# Nanobody variants against an Acinetobacter DUF3828 protein

The target was a DUF3828 domain-containing protein from Acinetobacter. Its site was a mostly helical surface mixing leucines and aromatic rings with charged side chains, with further residues from strands and loops. All structures and binding effects here were computed rather than measured, and may be mistaken.

Target sequence: MNFFYKSSLFATCLLISISSFSSDDLQINTIKEIYQLGKKLQQGDTLLQAYYDESLESAFHKLTVENAEDCPHMWYDSMWQSNDNEYNQKPSFTKVGQNLVRVKLAAYGNSSSKSVTYRLSCKSGVCKISDIIDINGSLKNQLVMQCQ

Starting nanobody: EVQLVESGGGVVQPGGSLRLSCAASGFTFSAETMYWYRQAAGIERELIASIPTDGRGLYVDSVKGRFTISRDNSENTMYLQMNSLRAEDTGLYYCAKLSYGSNSPDFEFGDSDYVWGQGTLVTVSS

The predicted pose of the binder on its target:
């Protein structure tokens, strides 16, 4: 009596082999990397400008000094939602829509909890910031209208 | 397989210069932010410079004006030009990139979230 063990298997569909990195993971990880770097460098919006896409950067460069005084986003650091150079609030990251990552900054000292949402544009495995959105609205829209 | 290989370390006098290189392979180099870290004896690795995909160098205050990070995407190579070297610049210099796929619940990436080279030693002594 012979037992041939045809072991095979394998009906286990290892769908996990599709370990392709999702678009959502790339977007979240891009924003996490920016915040970790910002904490290490003690930087905010100056660092964010290195990650602007072409359209946001072009709109930013067209802003005049006179019109900048009318832009709510220019009165505080958008990345840390603070006008006191505070870089210690702990961020958490959530996808809140297609190409949208919300950062929630935990309360710290006298600073209340705050949120800022990034719109991302991703091409060829690289994500850049196409807009910054908070309680004062869209930075991109403000810049296009010269904050008027 | 992702590999990062540093070179260019050596012994130099205070005030001297060195240029480090990081040769990269196994990933799309032009799509990655790259980092230089250093580690002095008895201290954790510390970030000293970063270069995002737009090529704009970012630095900690202690090296600003003395160090210049750059990248050549056609050669898959990152560089660190170090001028006006000081004794406190002595240490093991690493290039690094993030290893995507980490699901760390914390916002901070730890050492296991990076791919590291072997390091190149820089000694600044008279």
């Amino acid at each position: 009596m012979n037992f041939f063990y045809k072991s095979s298997l394998f009906a286990t569909c290892l769908l996990i082999s599709i370990s392709s990195f999702s678009s959502d993971d790339l977007q979240i990880n891009t924003i996490k990397e920016i915040y970790q770097l910002g904490k290490k460098l003690q930087q905010g919006d100056t660092l964010l400008q290195a990650y602007y896409d072409e359209s946001l950067e072009s709109a930013f460069h067209k802003l005049t000094v006179e019109n900048a005084e009318d832009c709510p986003h220019m009165w505080y650091d958008s990345m840390w939602q603070s006008n006191d150079n505070e870089y210690n609030q702990k961020p958490s990251f959530t996808k809140v829509g297609q190409n949208l990552v919300r950062v929630k900054l935990a309360a710290y000292g006298n600073s209340s909890s705050k949120s800022v949402t990034y719109r991302l544009s991703c091409k060829s495995g690289v994500c850049k910031i196409s807009d910054i959105i908070d309680i004062n609205g869209s930075l991109k829209n403000q810049l296009v209208m010269q904050c008027q | 397989e992702v590999q990062l290989v540093e070179s260019g370390g050596g012994v130099v006098q205070p005030g001297g210069s060195l240029r480090l290189s990081c040769a990269a392979s196994g990933f799309t180099f032009s799509a990655e932010t790259m980092y230089w870290y250093r580690q002095a004896a008895g201290i954790e690795r510390e970030l000293i410079a970063s270069i995002p995909t737009d090529g704009r160098g970012l630095y900690v205050d202690s090296v600003k004006g003395r160090f210049t990070i750059s990248r050549d995407n056609s050669e898959n190579t990152m560089y660190l030009q170090m001028n006006s070297l000081r004794a406190e610049d002595t240490g093991l210099y690493y290039c690094a990139k993030l290893s995507y796929g980490s699901n760390s619940p914390d916002f901070e990436f730890g050492d296991s979230d990076y791919v590291w080279g072997q390091g190149t030693l820089v000694t600044v002594s008279s």

Numbering runs sequentially along each chain, not by an antibody scheme. Each variant was made from, and compared with, the template, meaning the best design up to that point.

## Polar contacts of CDR2 and CDR3

Replacing threonine 53 with serine in CDR2 and glutamate 108 with aspartate in CDR3 gave a much poorer predicted binder. Thr53 had rested against target Val126, and Glu108 had formed a salt bridge with target Lys39. Both replacements trimmed a contacting side chain, and the variant could not be placed reliably on the target.

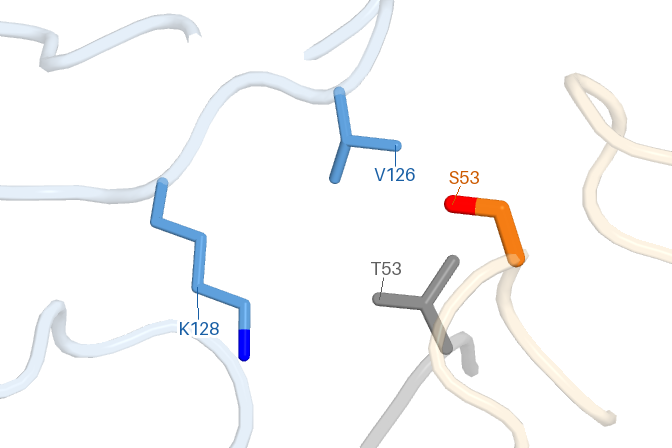
Threonine 53 to serine, with the old side chain gray, the new one orange, and target Val126 and Lys128 blue. These views use one predicted model apiece and draw its polar contacts as dashes; the text counts only contacts that most of the models share.

With serine 102 to aspartate and glutamate 108 to threonine, both in CDR3, computed binding fell steeply. Ser102 had no steady partner, while neutral threonine could not reproduce the salt bridge to target Lys39. That loss was a plausible cause, although the modelled complex was too uncertain to tell.

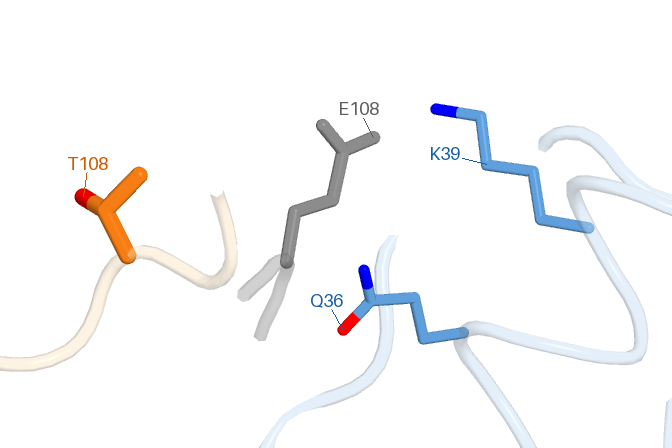
Glutamate 108 to threonine, laid onto the template's pose beside target Gln36 and Lys39.

Leucine 98 to histidine in CDR3 left predicted binding about level and was not kept. Leucine had leaned on target Glu33, whereas histidine only grazed Glu33 and Gln36. The binder also lost its Glu108 salt bridge and the contact of Phe109 with target Glu33, so the contacts did not explain the tie.

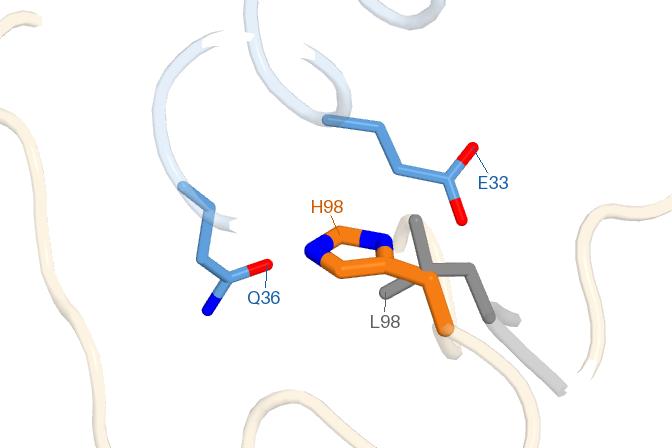
Leucine 98 to histidine near target Glu33 and Gln36.

A CDR2 variant, threonine 53 to aspartate with leucine 58 to asparagine, came out far behind in the prediction. No dependable binding position emerged. Leu58 had covered target Leu41 and Leu47, poor partners for a polar amide, and aspartate brought charge where threonine had met target Val126. Either could have hurt.

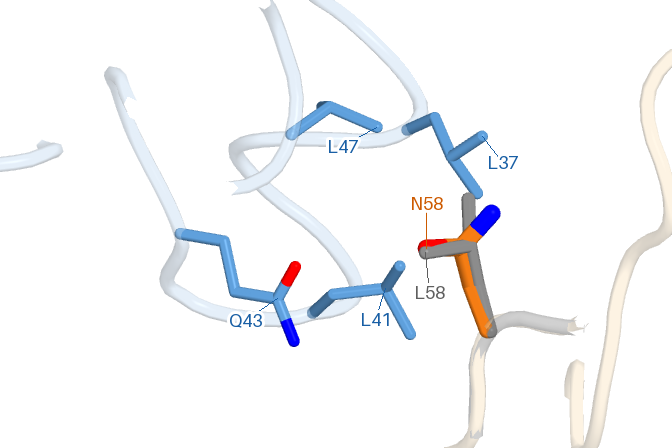
Leucine 58 to asparagine, overlaid on the template's pose with target Leu37, Leu41, Gln43 and Leu47.

## CDR3 along the helical face

Computed binding went down sharply with tyrosine 100 to methionine plus aspartate 106 to tryptophan. Tyr100 had lain against target Phe21 and Asn29, while Asp106 had only brushed target Lys32. Losing a flat ring or adding a bulky one may have spoiled the fit, but the variant's placement was uncertain.

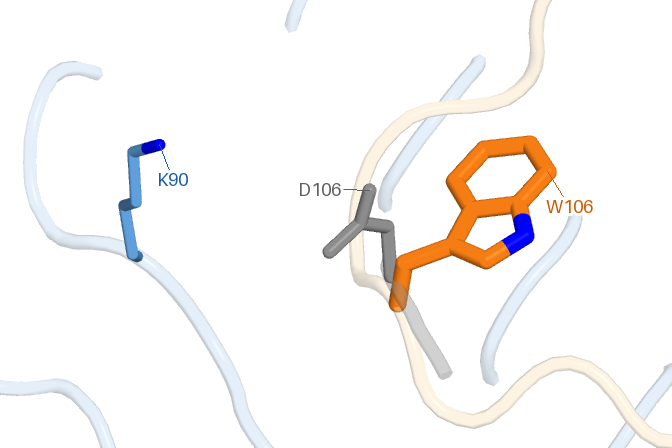
Aspartate 106 to tryptophan beside target Lys90.

On its own, glutamate 108 to aspartate made a poorer predicted binder. The complex was again ill defined. Aspartate keeps the charge but is one carbon shorter, which suggested that reach mattered for pairing with target Lys39.

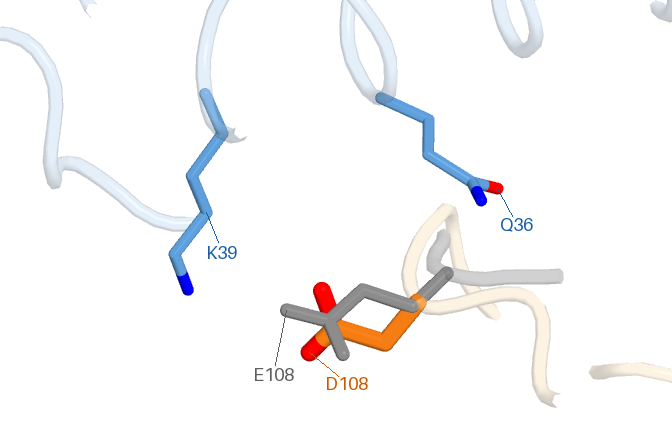
Glutamate 108 to aspartate with target Gln36 and Lys39.

Phenylalanine 109 to tyrosine put the variant far behind in the prediction. The ring had nestled against target Lys32, Glu33 and Gln36, and its backbone had hydrogen-bonded to Gln36. The added hydroxyl may have lacked room, though there was no trustworthy structure to confirm this.

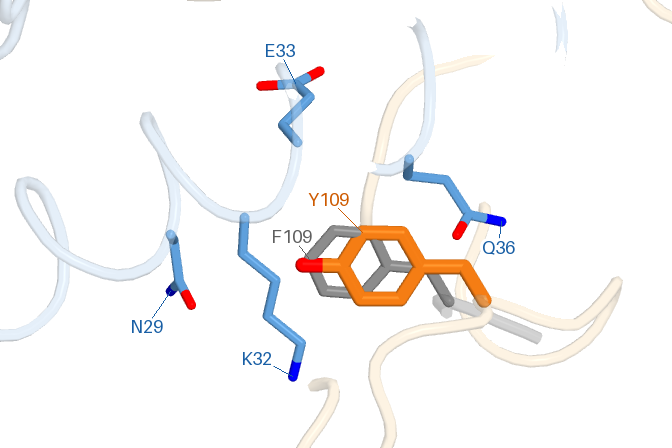
Phenylalanine 109 to tyrosine among target Asn29, Lys32, Glu33 and Gln36.

## The leucine patch and the CDR3 tip

Leucine 58 to phenylalanine in CDR2 gave a far better predicted binder and became the template. The ring kept the contacts with target Leu41 and Leu47 and extended to Thr46 and Ala50, probably covering this largely nonpolar patch more fully. Elsewhere, binder Thr53 gained a hydrogen bond to target Lys128, and binder Phe109 met target Asn29.

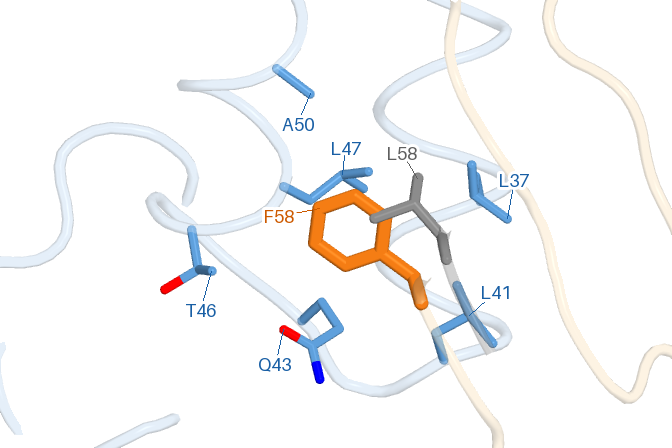
Leucine 58 to phenylalanine with target Leu37, Leu41, Gln43, Thr46, Leu47 and Ala50.

Serine 50 to tryptophan in CDR2, paired with aspartate 106 to threonine in CDR3, greatly lowered computed binding. Little Ser50 had sat against target Leu37, while Asp106 had skimmed target Pro91. Crowding by tryptophan seemed the likelier problem, but neither replacement was tried alone and the variant found no clear position.

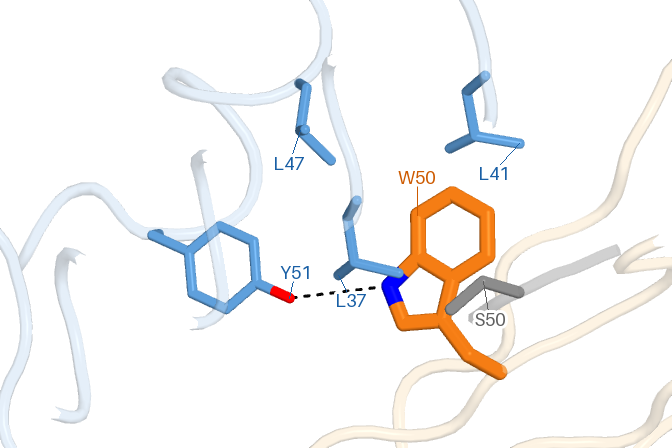
Serine 50 to tryptophan near target Leu37, Leu41, Leu47 and Tyr51.

The prediction hardly moved for proline 105 to threonine in CDR3, and the template stayed. Proline had lightly touched target Ser92 and Phe93, and threonine made no lasting contact. Binder Tyr114 lost its hydrogen bond to target Gln36 without evident cost.

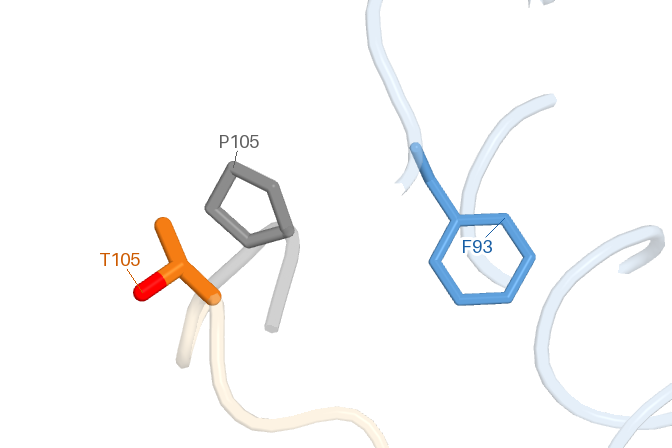
Proline 105 to threonine beside target Phe93.

Combining tyrosine 59 to leucine in CDR2 with proline 105 to isoleucine produced a much poorer predicted binder. Tyr59 had only glancing contact with target Leu41, and Pro105 was similarly peripheral. These contacts explained neither the drop nor the lack of a reliable complex.

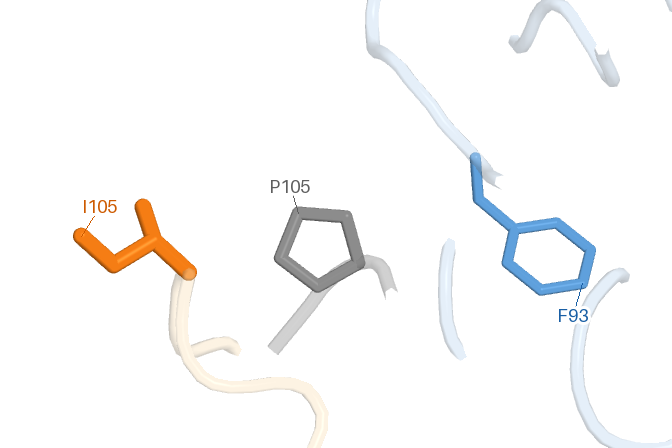
Proline 105 to isoleucine, laid onto the template's pose near target Phe93.

## Aromatic and charged contacts across the loops

Leucine 98 to tyrosine with asparagine 103 to arginine came out ahead in the prediction, and both CDR3 replacements were carried forward. Tyr98 kept the contact with target Glu33 and added Asn29. Arg103 formed a salt bridge with target Asp25, which asparagine had scarcely reached. Together these gains apparently outweighed binder Phe109 losing its contacts with target Asn29 and Glu33 and its backbone bond to Gln36.

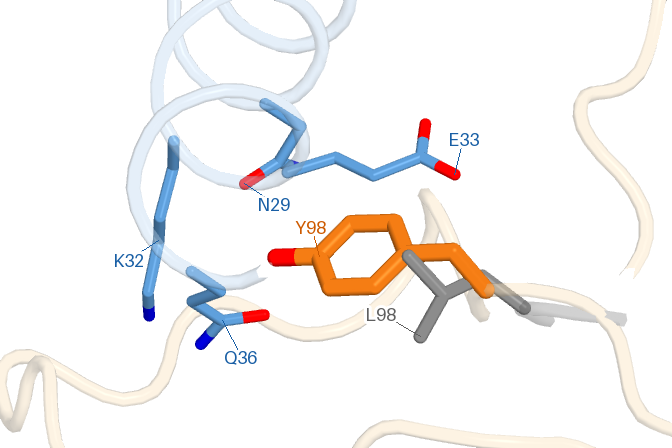
Leucine 98 to tyrosine with target Asn29, Lys32, Glu33 and Gln36.

Computed binding went down when phenylalanine 107 and glutamate 108 both became aspartate. Phe107 had fitted among target Tyr35, Gln36, Lys39, Pro91 and Phe93, whereas Asp107 merely grazed Pro91, as might be expected of a small acid in a ring's place. Position 108, already loosely engaged in this template, made no steady contact. Other CDR3 contacts also disappeared, including the Arg103 salt bridge.

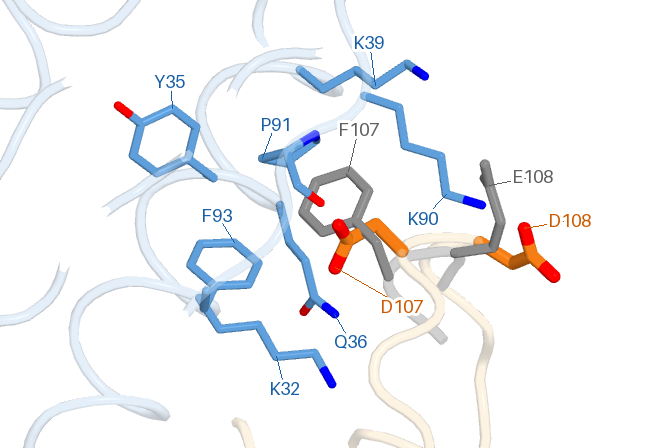
Phenylalanine 107 and glutamate 108 to aspartate, with target residues including Tyr35, Gln36, Lys39, Pro91 and Phe93.

Tyrosine 59 to phenylalanine in CDR2 plus tyrosine 114 to histidine in CDR3 fell far behind in the prediction. Tyr59 had only brushed target Leu41 and Gln43, while Tyr114 had hydrogen-bonded to target Gln36. No reliable complex was obtained, and since that bond had been lost harmlessly before, the cause remained unclear.

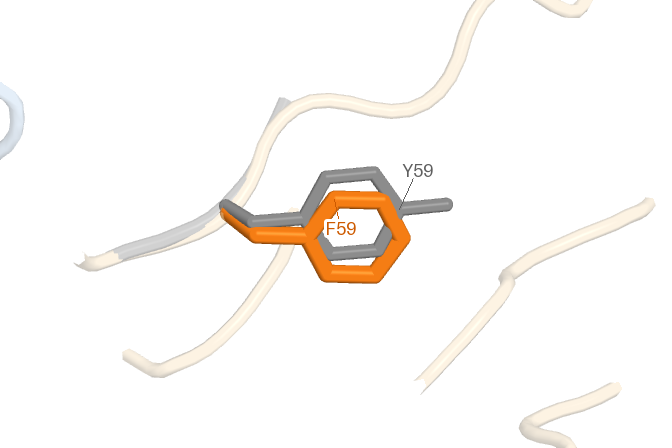
Tyrosine 59 to phenylalanine, overlaid on the template's pose, with no target residue close enough to draw.

A much poorer predicted binder resulted from proline 52 to phenylalanine with threonine 53 to asparagine in CDR2. Phe52 still met target Ala50 and Tyr51, but Asn53 lost the hydrogen bond to target Lys128 and only skimmed Val126. Nearby, binder Thr33 lost its bond to target Tyr51, while binder Arg56 gained one to the target's Ala50 backbone. The pair may have shifted how the loops sat.

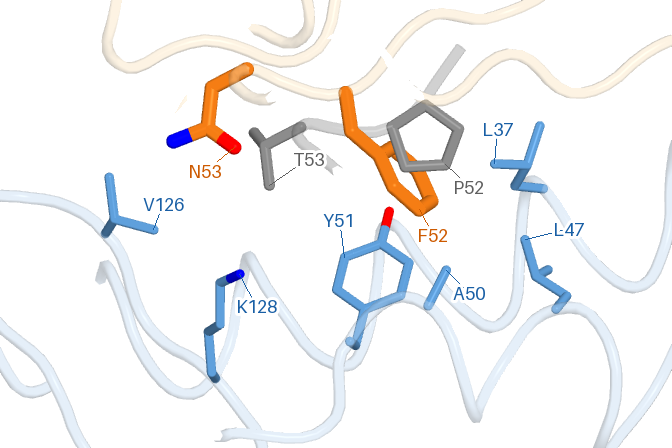
Proline 52 to phenylalanine and threonine 53 to asparagine, near target Ala50, Tyr51, Val126 and Lys128.

Threonine 53 to aspartate with aspartate 54 to asparagine raised computed binding, and this variant became the template. Asp53 turned the hydrogen bond with target Lys128 into a salt bridge, a plausible source of the gain, while Asn54 stayed against target Ala50. Binder Tyr100 reached target Thr30 and binder Asp113 paired with target Lys32, although binder Arg56 lost contacts, including its bridge to target Glu57. In hindsight, asparagine 58 was the likelier liability in the earlier Asp53 variant.

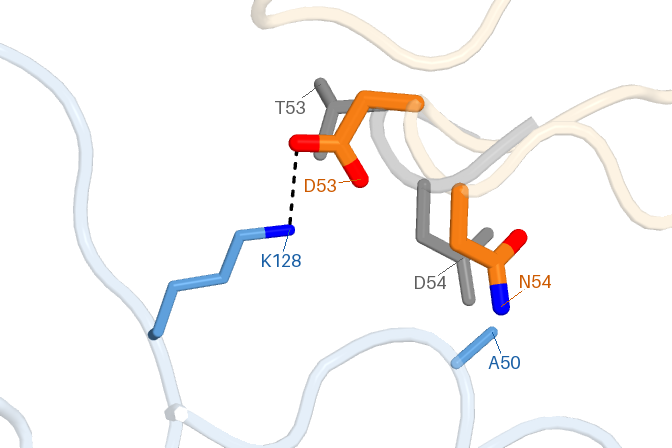
Threonine 53 to aspartate and aspartate 54 to asparagine, with target Ala50 and Lys128.

Glycine 101 to valine in CDR3 made little difference to predicted binding and was not adopted. Both residues only grazed target Phe21. Binder Ser102 and Pro105 gained hydrogen bonds to target Lys32 and Phe93 respectively, perhaps offsetting contacts that binder Tyr100 lost with target Asn29, Thr30 and Glu33.

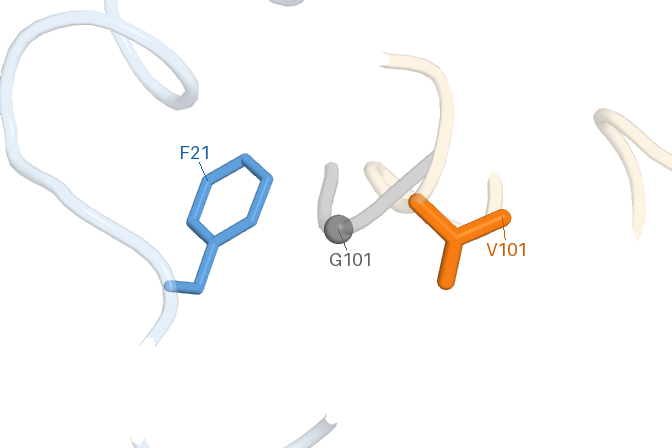
Glycine 101 to valine beside target Phe21.

## The whole interface

The best design carried Asp53, Asn54, Phe58, Tyr98 and Arg103. It was a far better predicted binder than the start, with a confidently modelled interface.

Final nanobody: EVQLVESGGGVVQPGGSLRLSCAASGFTFSAETMYWYRQAAGIERELIASIPDNGRGFYVDSVKGRFTISRDNSENTMYLQMNSLRAEDTGLYYCAKYSYGSRSPDFEFGDSDYVWGQGTLVTVSS

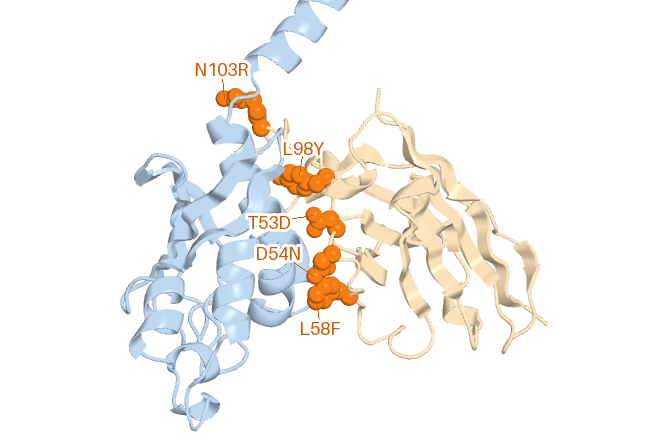
The final complex, with the target pale blue, the binder pale orange and side chains that differ from the start as orange spheres.

The predictions most clearly favored a large nonpolar ring at binder position 58, over target Leu41 and Leu47. Binder Tyr98 and Tyr100 covered target Asn29 and Glu33, and binder Phe107 lay by target Tyr35 and Phe93, although support for these rings came from paired replacements.

Around them, the favored designs matched charges: binder Asp53 with target Lys128, binder Arg103 with target Asp25, and a full-length glutamate at binder position 108 with target Lys39.

The predictions argued against shortening Glu108 or adding a hydroxyl to Phe109. Less certainly, because other replacements came with them, they disfavored bulky rings at binder positions 50 and 52 and small polar side chains at 58 and 107.